The binder covers a largely helical surface of a polymerase nucleotidyl transferase domain-containing protein from Eubacteriales. One helix presents a tryptophan among acidic residues, a second contributes a histidine and a tyrosine, and adjoining loops complete the site. The binder is a 118-residue nanobody (VHH). All structures described here, and all gains and losses in binding, are computed estimates rather than measurements.

Target sequence: MSQNVKIYKENYENLPGRFIEKIEHDIRYLLERDIAGLKRVYLFGSCARGNVRSSSDVDLMVVTEQKISDRALAADIRWSLDEPINGVRTDVVYKNEASEGMQGVFENVVNREKKMILEVLG

Starting binder sequence: EVQLVESGGGLVQPGGSLTLSCAASGFTFSSYSTAWYRQAPGKKRELVAAILKGGSEFYMDSVKGRFTISRDNAKNSVYLQMNSLRAEDTAVYYCARRGRSTSFISSWGQGTLVTVSS

Here is the predicted structure of the unmutated complex.
């Protein structure tokens, strides 16, 4: 899995350490899973806003070129990132490039606050 | 030494049932999340069902309602009850354990073959 990637550490480096640790674990996990057509990952929710509490989750948006057709992989990733590390769990939302720009109240809030943490460059 | 040993595979007709067992040694089952994966010829290994250390269960959509994962901590064993088997369930089934405080699988069993054939 020799991918050309950029990690935007500036978008999470000021969070409390256990959130940084979880986010970095999740990036490594996602890269190891060889997700077909992976383009980028965004942080959203309280971690993106910078106002985490002790009970906060990491919220990740995983964007692929096409909708993930491997439903078992999508479920396995969700199950796997739900594992707490130092008490921090991760919720995953999947989008593809066509659906990333969809409009709605929830989508508008996420689009304003989301921060890119991983980009696949090639 | 961590060991996972699967058993219970075999040949079964469509609509039939099998129970897979995974016996563990070298760790306390209740302290780790464990899962069953399967690999059909020419395909990638895929999640079938998982049981978290806290007891929550996960299933892939295609087996939900047909398969049941369970754990017996006294016997250090995890089970997969497979009902209403279909040809597409044919695969080698693997028991797997997640590492401590990580999402990565740290241990795999050797696998047990399930063949569903009419």
């Amino acid at each position: 899995m020799s991918q050309n990637v950029k990690i935007y550490k500036e978008n999470y480096e000021n969070l409390p350490g256990r959130f940084i640790e979880k986010i970095e674990h999740d990036i490594r996990y996602l890269l190891e899973r060889d997700i077909a057509g992976l383009k980028r990952v965004y942080l959203f929710g309280s971690c993106a806003r910078g106002n985490v509490r002790s009970s906060s989750d990491v919220d990740l948006m995983v964007v692929t070129e096409q909708k993930i057709s491997d439903r078992a992989l999508a479920a396995d990733i969700r199950w796997s990132l739900d594992e707490p590390i130092n008490g921090v769990r991760t919720d995953v939302v999947y989008k593809n490039e066509a659906s990333e720009g969809m409009q709605g109240v929830f989508e508008n809030v996420v689009n304003r606050e989301k921060k890119m943490i991983l980009e696949v460059l090639g | 030494e961590v060991q996972l040993v699967e058993s219970g595979g075999g040949l079964v007709q469509p609509g039939g049932s099998l129970t897979l067992s995974c016996a563990a040694s070298g760790f306390t089952f209740s302290s780790y999340s464990t899962a069953w994966y399967r690999q059909a010829p020419g395909k990638k290994r895929e999640l079938v069902a998982a049981i978290l250390k806290g007891g929550s269960e996960f299933y892939m959509d295609s087996v939900k309602g047909r398969f049941t994962i369970s754990r017996d901590n006294a016997k250090n064993s995890v089970y997969l009850q497979m009902n209403s088997l279909r040809a597409e369930d044919t695969a080698v089934y693997y028991c797997a354990r997640r590492g401590r405080s990580t999402s990565f699988i740290s241990s795999w069993g050797q696998g047990t073959l399930v063949t569903v054939s009419s």

Numbering is sequential along each chain and follows no antibody scheme. In the starting complex, target Trp79 lies against binder Ala35, Leu47, Ala50, Leu52, Phe58 and Arg98, while target Glu83 pairs with binder Ser33, Lys53 and Arg98. The binder's framework meets target Asp70, Ala72 and Asp76, and its CDR3 loop reaches the helix bearing target His25 and Tyr29. Each step mutates the working design, meaning the best binder up to that point.

Step 1 combines E57T in CDR2 with S101D in CDR3. Glu57 has no stable contact with the target, and Ser101 only grazes target Ile85. This pair of mutations is predicted to outperform the starting design and is carried forward. Thr57 and Asp101 make no new contacts, but binder Asp61 gains a salt bridge to target Arg71, while binder Thr102 loses its hydrogen bond to target His25 and binder Phe104 its contact with target Arg28. Any benefit appears indirect and cannot be assigned to either mutation.

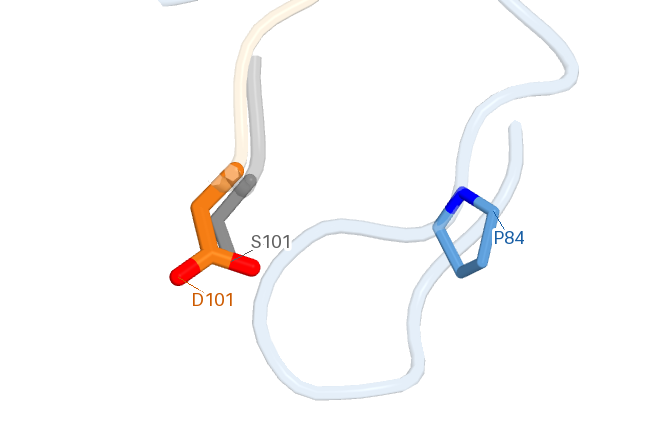
S101D is shown beside target Pro84, with the old side chain in gray, the new one in orange and the target in blue. The close-ups each come from a single predicted structure, whose polar contacts are dashed; the description keeps to bonds found in a majority of the models.

Step 2 pairs A50F with D101Y. Ala50, in CDR2, rests against target Trp79, and Asp101 lightly touches target Ile85. With the working design as the baseline, the mutations sharply lower predicted affinity. No reliable binding pose emerges, so the new contacts are unknown. A phenyl ring replacing a methyl group may take up the space that the target's tryptophan needs, although the tyrosine could also contribute.

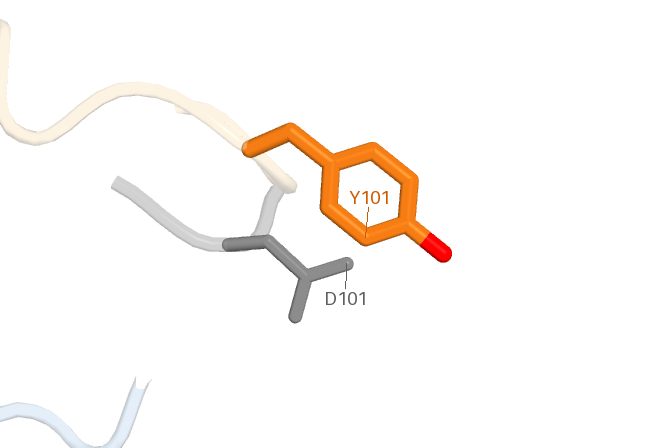
D101Y is superimposed on the earlier design's pose, with no target residue near enough to draw.

Step 3 makes K53R and F104L. Lys53 in CDR2 forms a salt bridge with target Glu83, and Phe104 in CDR3 lies against target Tyr29 and Glu32. Introducing these mutations greatly reduces the binder's modelled affinity. The variant cannot be placed on the target with confidence. One mutation preserves charge and the other hydrophobicity, which suggests that side-chain shape matters at one or both positions.

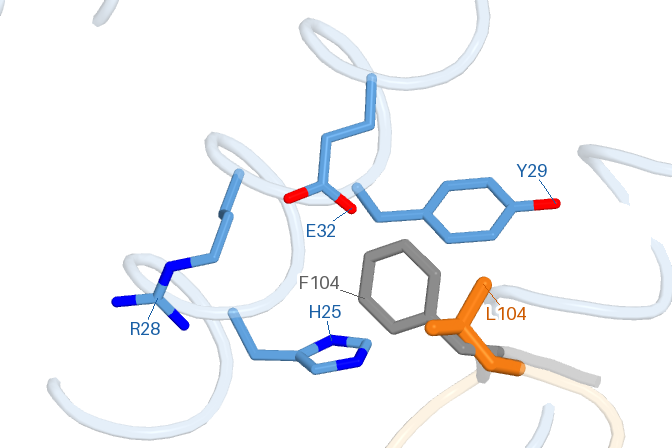
F104L is shown with target His25, Arg28, Tyr29 and Glu32.

Step 4 alters CDR2 with L52E and F58Y. Both original residues contact target Trp79, and in the working design Phe58 also meets target Asp82. In silico, the variant's affinity declines steeply relative to the working design. Its pose is uncertain, but a plausible cost is that Glu52 replaces a hydrophobic neighbor of the tryptophan with a negative charge near an already acidic surface.

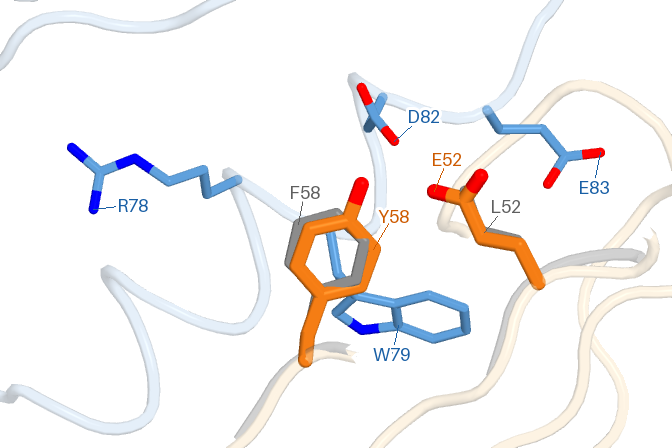
L52E and F58Y are overlaid on the earlier pose beside target Arg78, Trp79, Asp82 and Glu83.

Step 5 places T102P and S103G in CDR3. Thr102 brushes target His25, Glu83 and Ile85. Ser103 hydrogen-bonds to target His25 and the backbone of target Ser80, and fits against target Tyr29 and Ser80. The mutations are expected to weaken binding substantially. There is no dependable model of the complex. Glycine removes the serine hydroxyl and proline restricts the backbone, so either could disturb the loop where it spans the two target helices.

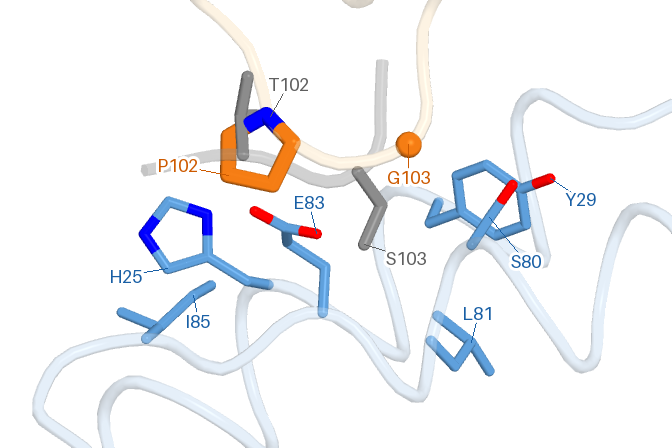
T102P and S103G appear with target His25, Tyr29, Ser80, Leu81, Glu83 and Ile85.

Step 6 introduces R100K and S106D at CDR3 positions that have no persistent contact with the target. Carrying them, the binder is improved in predicted binding and becomes the working design. Neither new side chain engages the target, although binder Met60 now meets target Ala72. The contacts offer little explanation for the gain, which may arise from the loop's conformation.

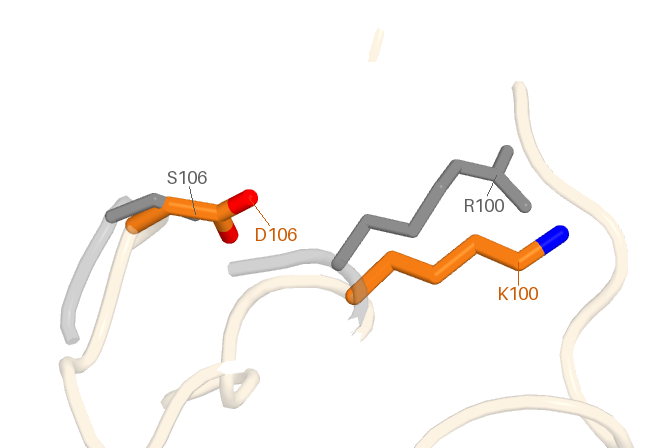
R100K and S106D are shown with no target residue within drawing range.

Step 7 combines T34F in CDR1 with S103Y. Thr34 has only marginal contact with target Trp79, whereas Ser103 sits against target His25, Tyr29 and Ser80, hydrogen-bonded to the histidine and the serine. By prediction, this set falls far short of the working design. Phe34 remains marginal. Tyr103 touches a broader area and hydrogen-bonds to target Lys22 and Asp26, but the original hydrogen bonds disappear, and binder Glu46 and Met60 lose contact with target Ala72. The larger ring may compromise how the rest of the binder sits, though Phe34 could share the responsibility.

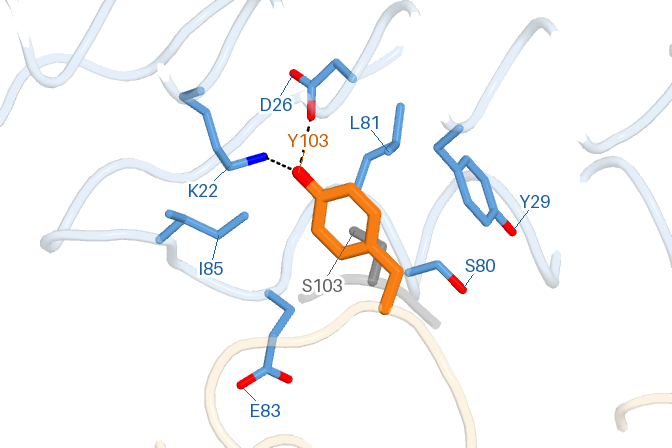
S103Y is shown among target Lys22, Asp26, Tyr29, Ser80, Leu81, Glu83 and Ile85.

Step 8 makes S33R and D101W. Ser33 in CDR1 hydrogen-bonds to target Glu83, and Asp101 skims target Pro84 and Ile85. Against the working design, the mutations lower computed affinity by a wide margin. Arg33 forms salt bridges with target Asp82 and Glu83, while Trp101 stays peripheral. Binder Phe104 regains target Arg28, but binder Lys53 loses its salt bridge to target Glu83, and binder Phe58 loses a contact with target Arg78. The arginine may displace an existing charge partner, and the tryptophan finds little surface to cover.

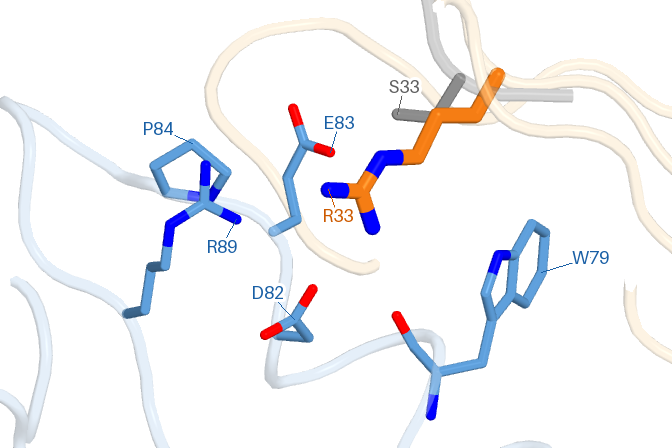
S33R is shown with target Trp79, Asp82, Glu83, Pro84 and Arg89.

Step 9 pairs A50M with F104T. Ala50 adjoins target Trp79, and Phe104 lies along target His25, Tyr29 and Glu32. Introducing the pair causes a large drop in predicted affinity. No trustworthy pose is obtained. Methionine may crowd the tryptophan, as proposed for phenylalanine at position 50, and threonine would cover much less of the target helix than an aromatic ring.

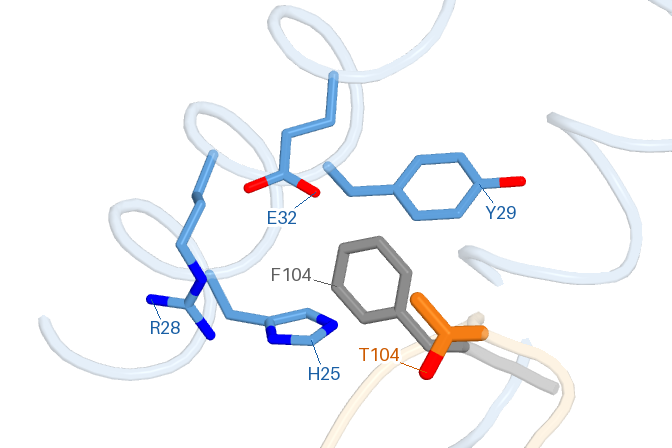
F104T is superimposed on the earlier pose with target His25, Arg28, Tyr29 and Glu32.

Step 10 combines F58Y with T102L. Phe58 contacts target Arg78, Trp79 and Asp82, while Thr102 grazes target His25, Glu83 and Ile85. In silico, affinity declines relative to the working design. Tyr58 keeps the ring's contacts and adds a hydrogen bond to target Asp82, and Leu102 stays at the margin. These contacts do not explain the decline, but they show that an added hydrogen bond need not mean a better design.

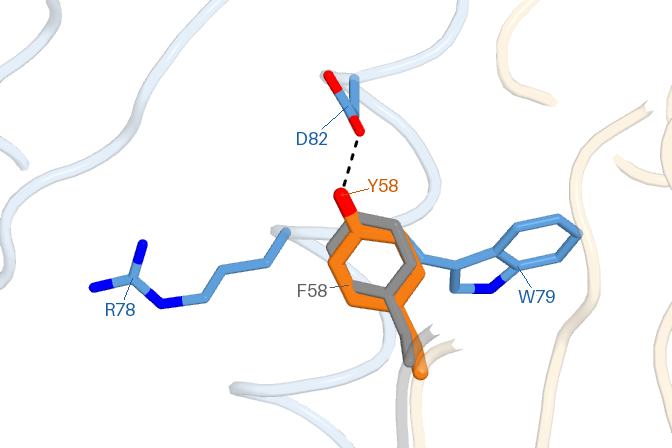
F58Y appears beside target Arg78, Trp79 and Asp82.

Step 11 makes F58W and R98Y. Phe58 again starts against target Arg78, Trp79 and Asp82. Arg98 in CDR3 hydrogen-bonds to target Ser80 and the backbone of target Trp79, and forms a salt bridge with target Glu83. These mutations are expected to reduce binding severely. The binder's placement is unresolved. Tyrosine cannot supply the positive charge at position 98, and tryptophan may be too bulky at position 58.

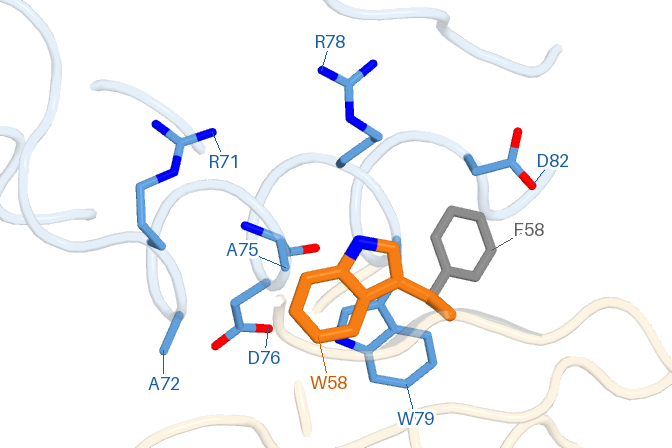
F58W is overlaid on the earlier pose near target residues including Ala75, Arg78, Trp79 and Asp82.

Step 12 changes the same residues with F58M and R98K, starting from the same contacts around target Trp79 and Glu83. With these mutations, the binder shows stronger predicted binding than the working design and replaces it. Met58 touches only target Trp79. Lys98 keeps the salt bridge to target Glu83 and hydrogen-bonds to the backbones of target Trp79 and Ser80, while binder Phe104 recovers target Arg28. Lysine's ammonium group probably suits the backbone carbonyls near the helix end, and flexible methionine may adapt well to the tryptophan. Their separate contributions are unknown.

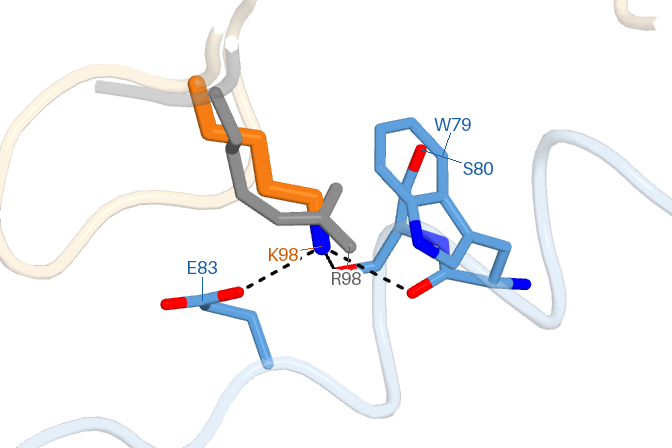
R98K is shown with target Trp79, Ser80 and Glu83.

Step 13 pairs K98Y with S103T. Lys98 engages target Trp79, Ser80 and Glu83, and Ser103 fits among target His25, Tyr29 and Ser80. This set is predicted to underperform the working design by a large amount. It yields no credible pose. As in step 11, tyrosine removes the charge at position 98, and threonine's extra methyl group may also fit poorly between the helices.

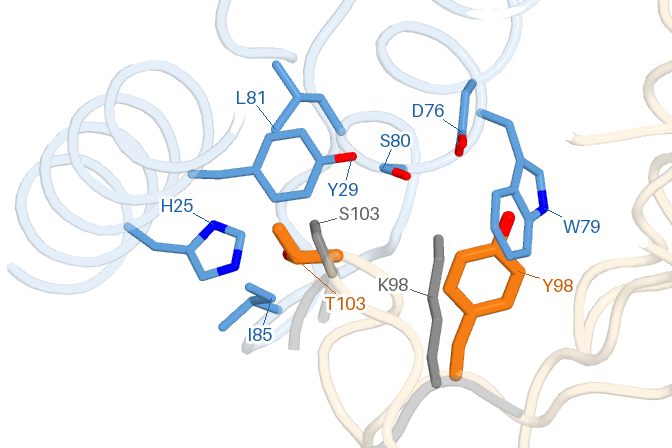
K98Y and S103T are laid onto the earlier pose near target residues including His25, Tyr29, Trp79 and Ser80.

Step 14 combines A35R with F104L. Ala35 in CDR1 sits against target Trp79, and Phe104 covers target Arg28, Tyr29 and Glu32. Taking the working design as the baseline, the mutations greatly lower modelled affinity. Arg35 forms salt bridges with target Asp76 and Glu83 and a hydrogen bond to target Ser80, but the pose shifts. Binder Leu52 moves from target Trp79 to Glu83, binder Lys53 loses its salt bridge, and binder Leu47 leaves target Ala75. Leu104 does not reach target Arg28. The new charge pairs probably fail to compensate for disrupted packing around the tryptophan and the loss of the phenyl ring.

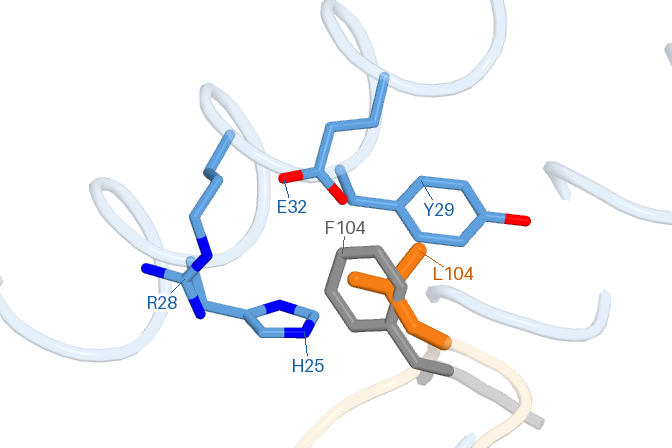
F104L appears against target His25, Arg28, Tyr29 and Glu32.

Step 15 makes T34G and D101G. Thr34 lightly touches target Trp79, as Asp101 does target Pro84 and Ile85. Introducing the glycines lowers the binder's predicted affinity. Both remain marginal to the interface, while binder Leu47 loses its packing against target Ala75 and binder Lys98 its packing against target Ser80. Added backbone flexibility may loosen the support for these contacts.

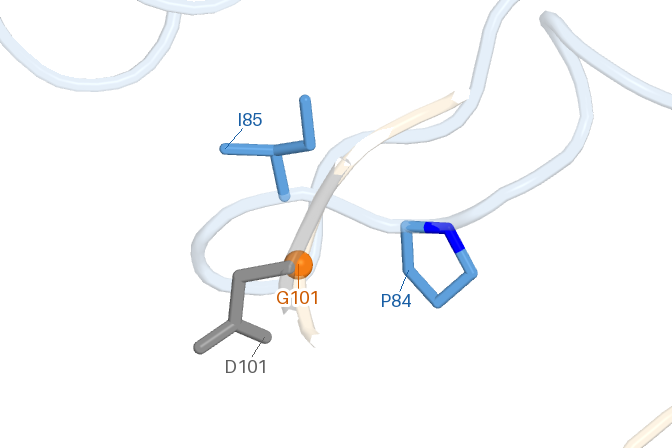
D101G is shown beside target Pro84 and Ile85.

Step 16 pairs D101L with T102K. Asp101 skims target Pro84 and Ile85, and Thr102 brushes target His25, Glu83 and Ile85. In silico, the variant's affinity falls far below that of the working design. No reliable complex is modelled, and the faint original contacts do not account for so large a loss. These residues may help shape the turn that presents binder Ser103 and Phe104.

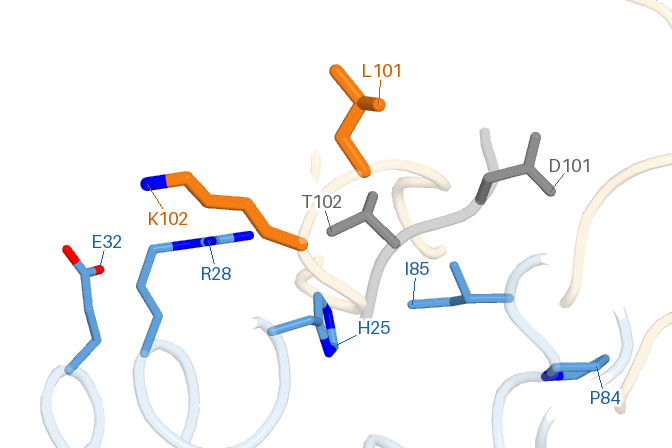
D101L and T102K are superimposed on the earlier pose with target His25, Arg28, Glu32, Pro84 and Ile85.

The best design overall is the one from step 12, which carries E57T, F58M, R98K, R100K, S101D and S106D. It is predicted to bind far better than the starting design, and its interface is modelled with confidence.

Final binder sequence: EVQLVESGGGLVQPGGSLTLSCAASGFTFSSYSTAWYRQAPGKKRELVAAILKGGSTMYMDSVKGRFTISRDNAKNSVYLQMNSLRAEDTAVYYCARKGKDTSFIDSWGQGTLVTVSS

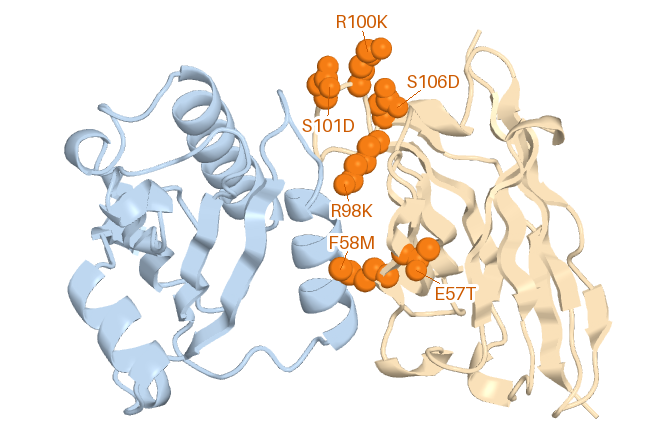
The whole final complex is shown with the target in pale blue, the binder in pale orange and the side chains that differ from the start as orange spheres.

The predictions favor a binder that surrounds target Trp79 with a close hydrophobic lining: small alanines at positions 35 and 50, together with Tyr37, Leu47, Leu52, Met58 and Ile105. They favor meeting target Glu83 with binder Ser33, Lys53 and Lys98, with the charge at position 98 also reaching the helix backbone. At the other helix, they prefer a small hydrogen-bonding serine at binder position 103 and an aromatic phenylalanine at 104. The framework adds polar support that no step tests, pairing binder Tyr37, Lys44 and Asp61 with target Asp76, Asp70 and Arg71, respectively.

Because every mutation is tested alongside another, preferences at single positions remain inferences. With that limit, the predictions favor keeping Thr34, Asp101 and Thr102 at the binder's margins, and they disfavor bulk at positions 35 and 50, negative charge at 52, loss of positive charge at 98, and the replacements tried for Ser103 and Phe104. They also disfavor new salt bridges or hydrogen bonds that come at the expense of the existing fit around target Trp79 and Glu83.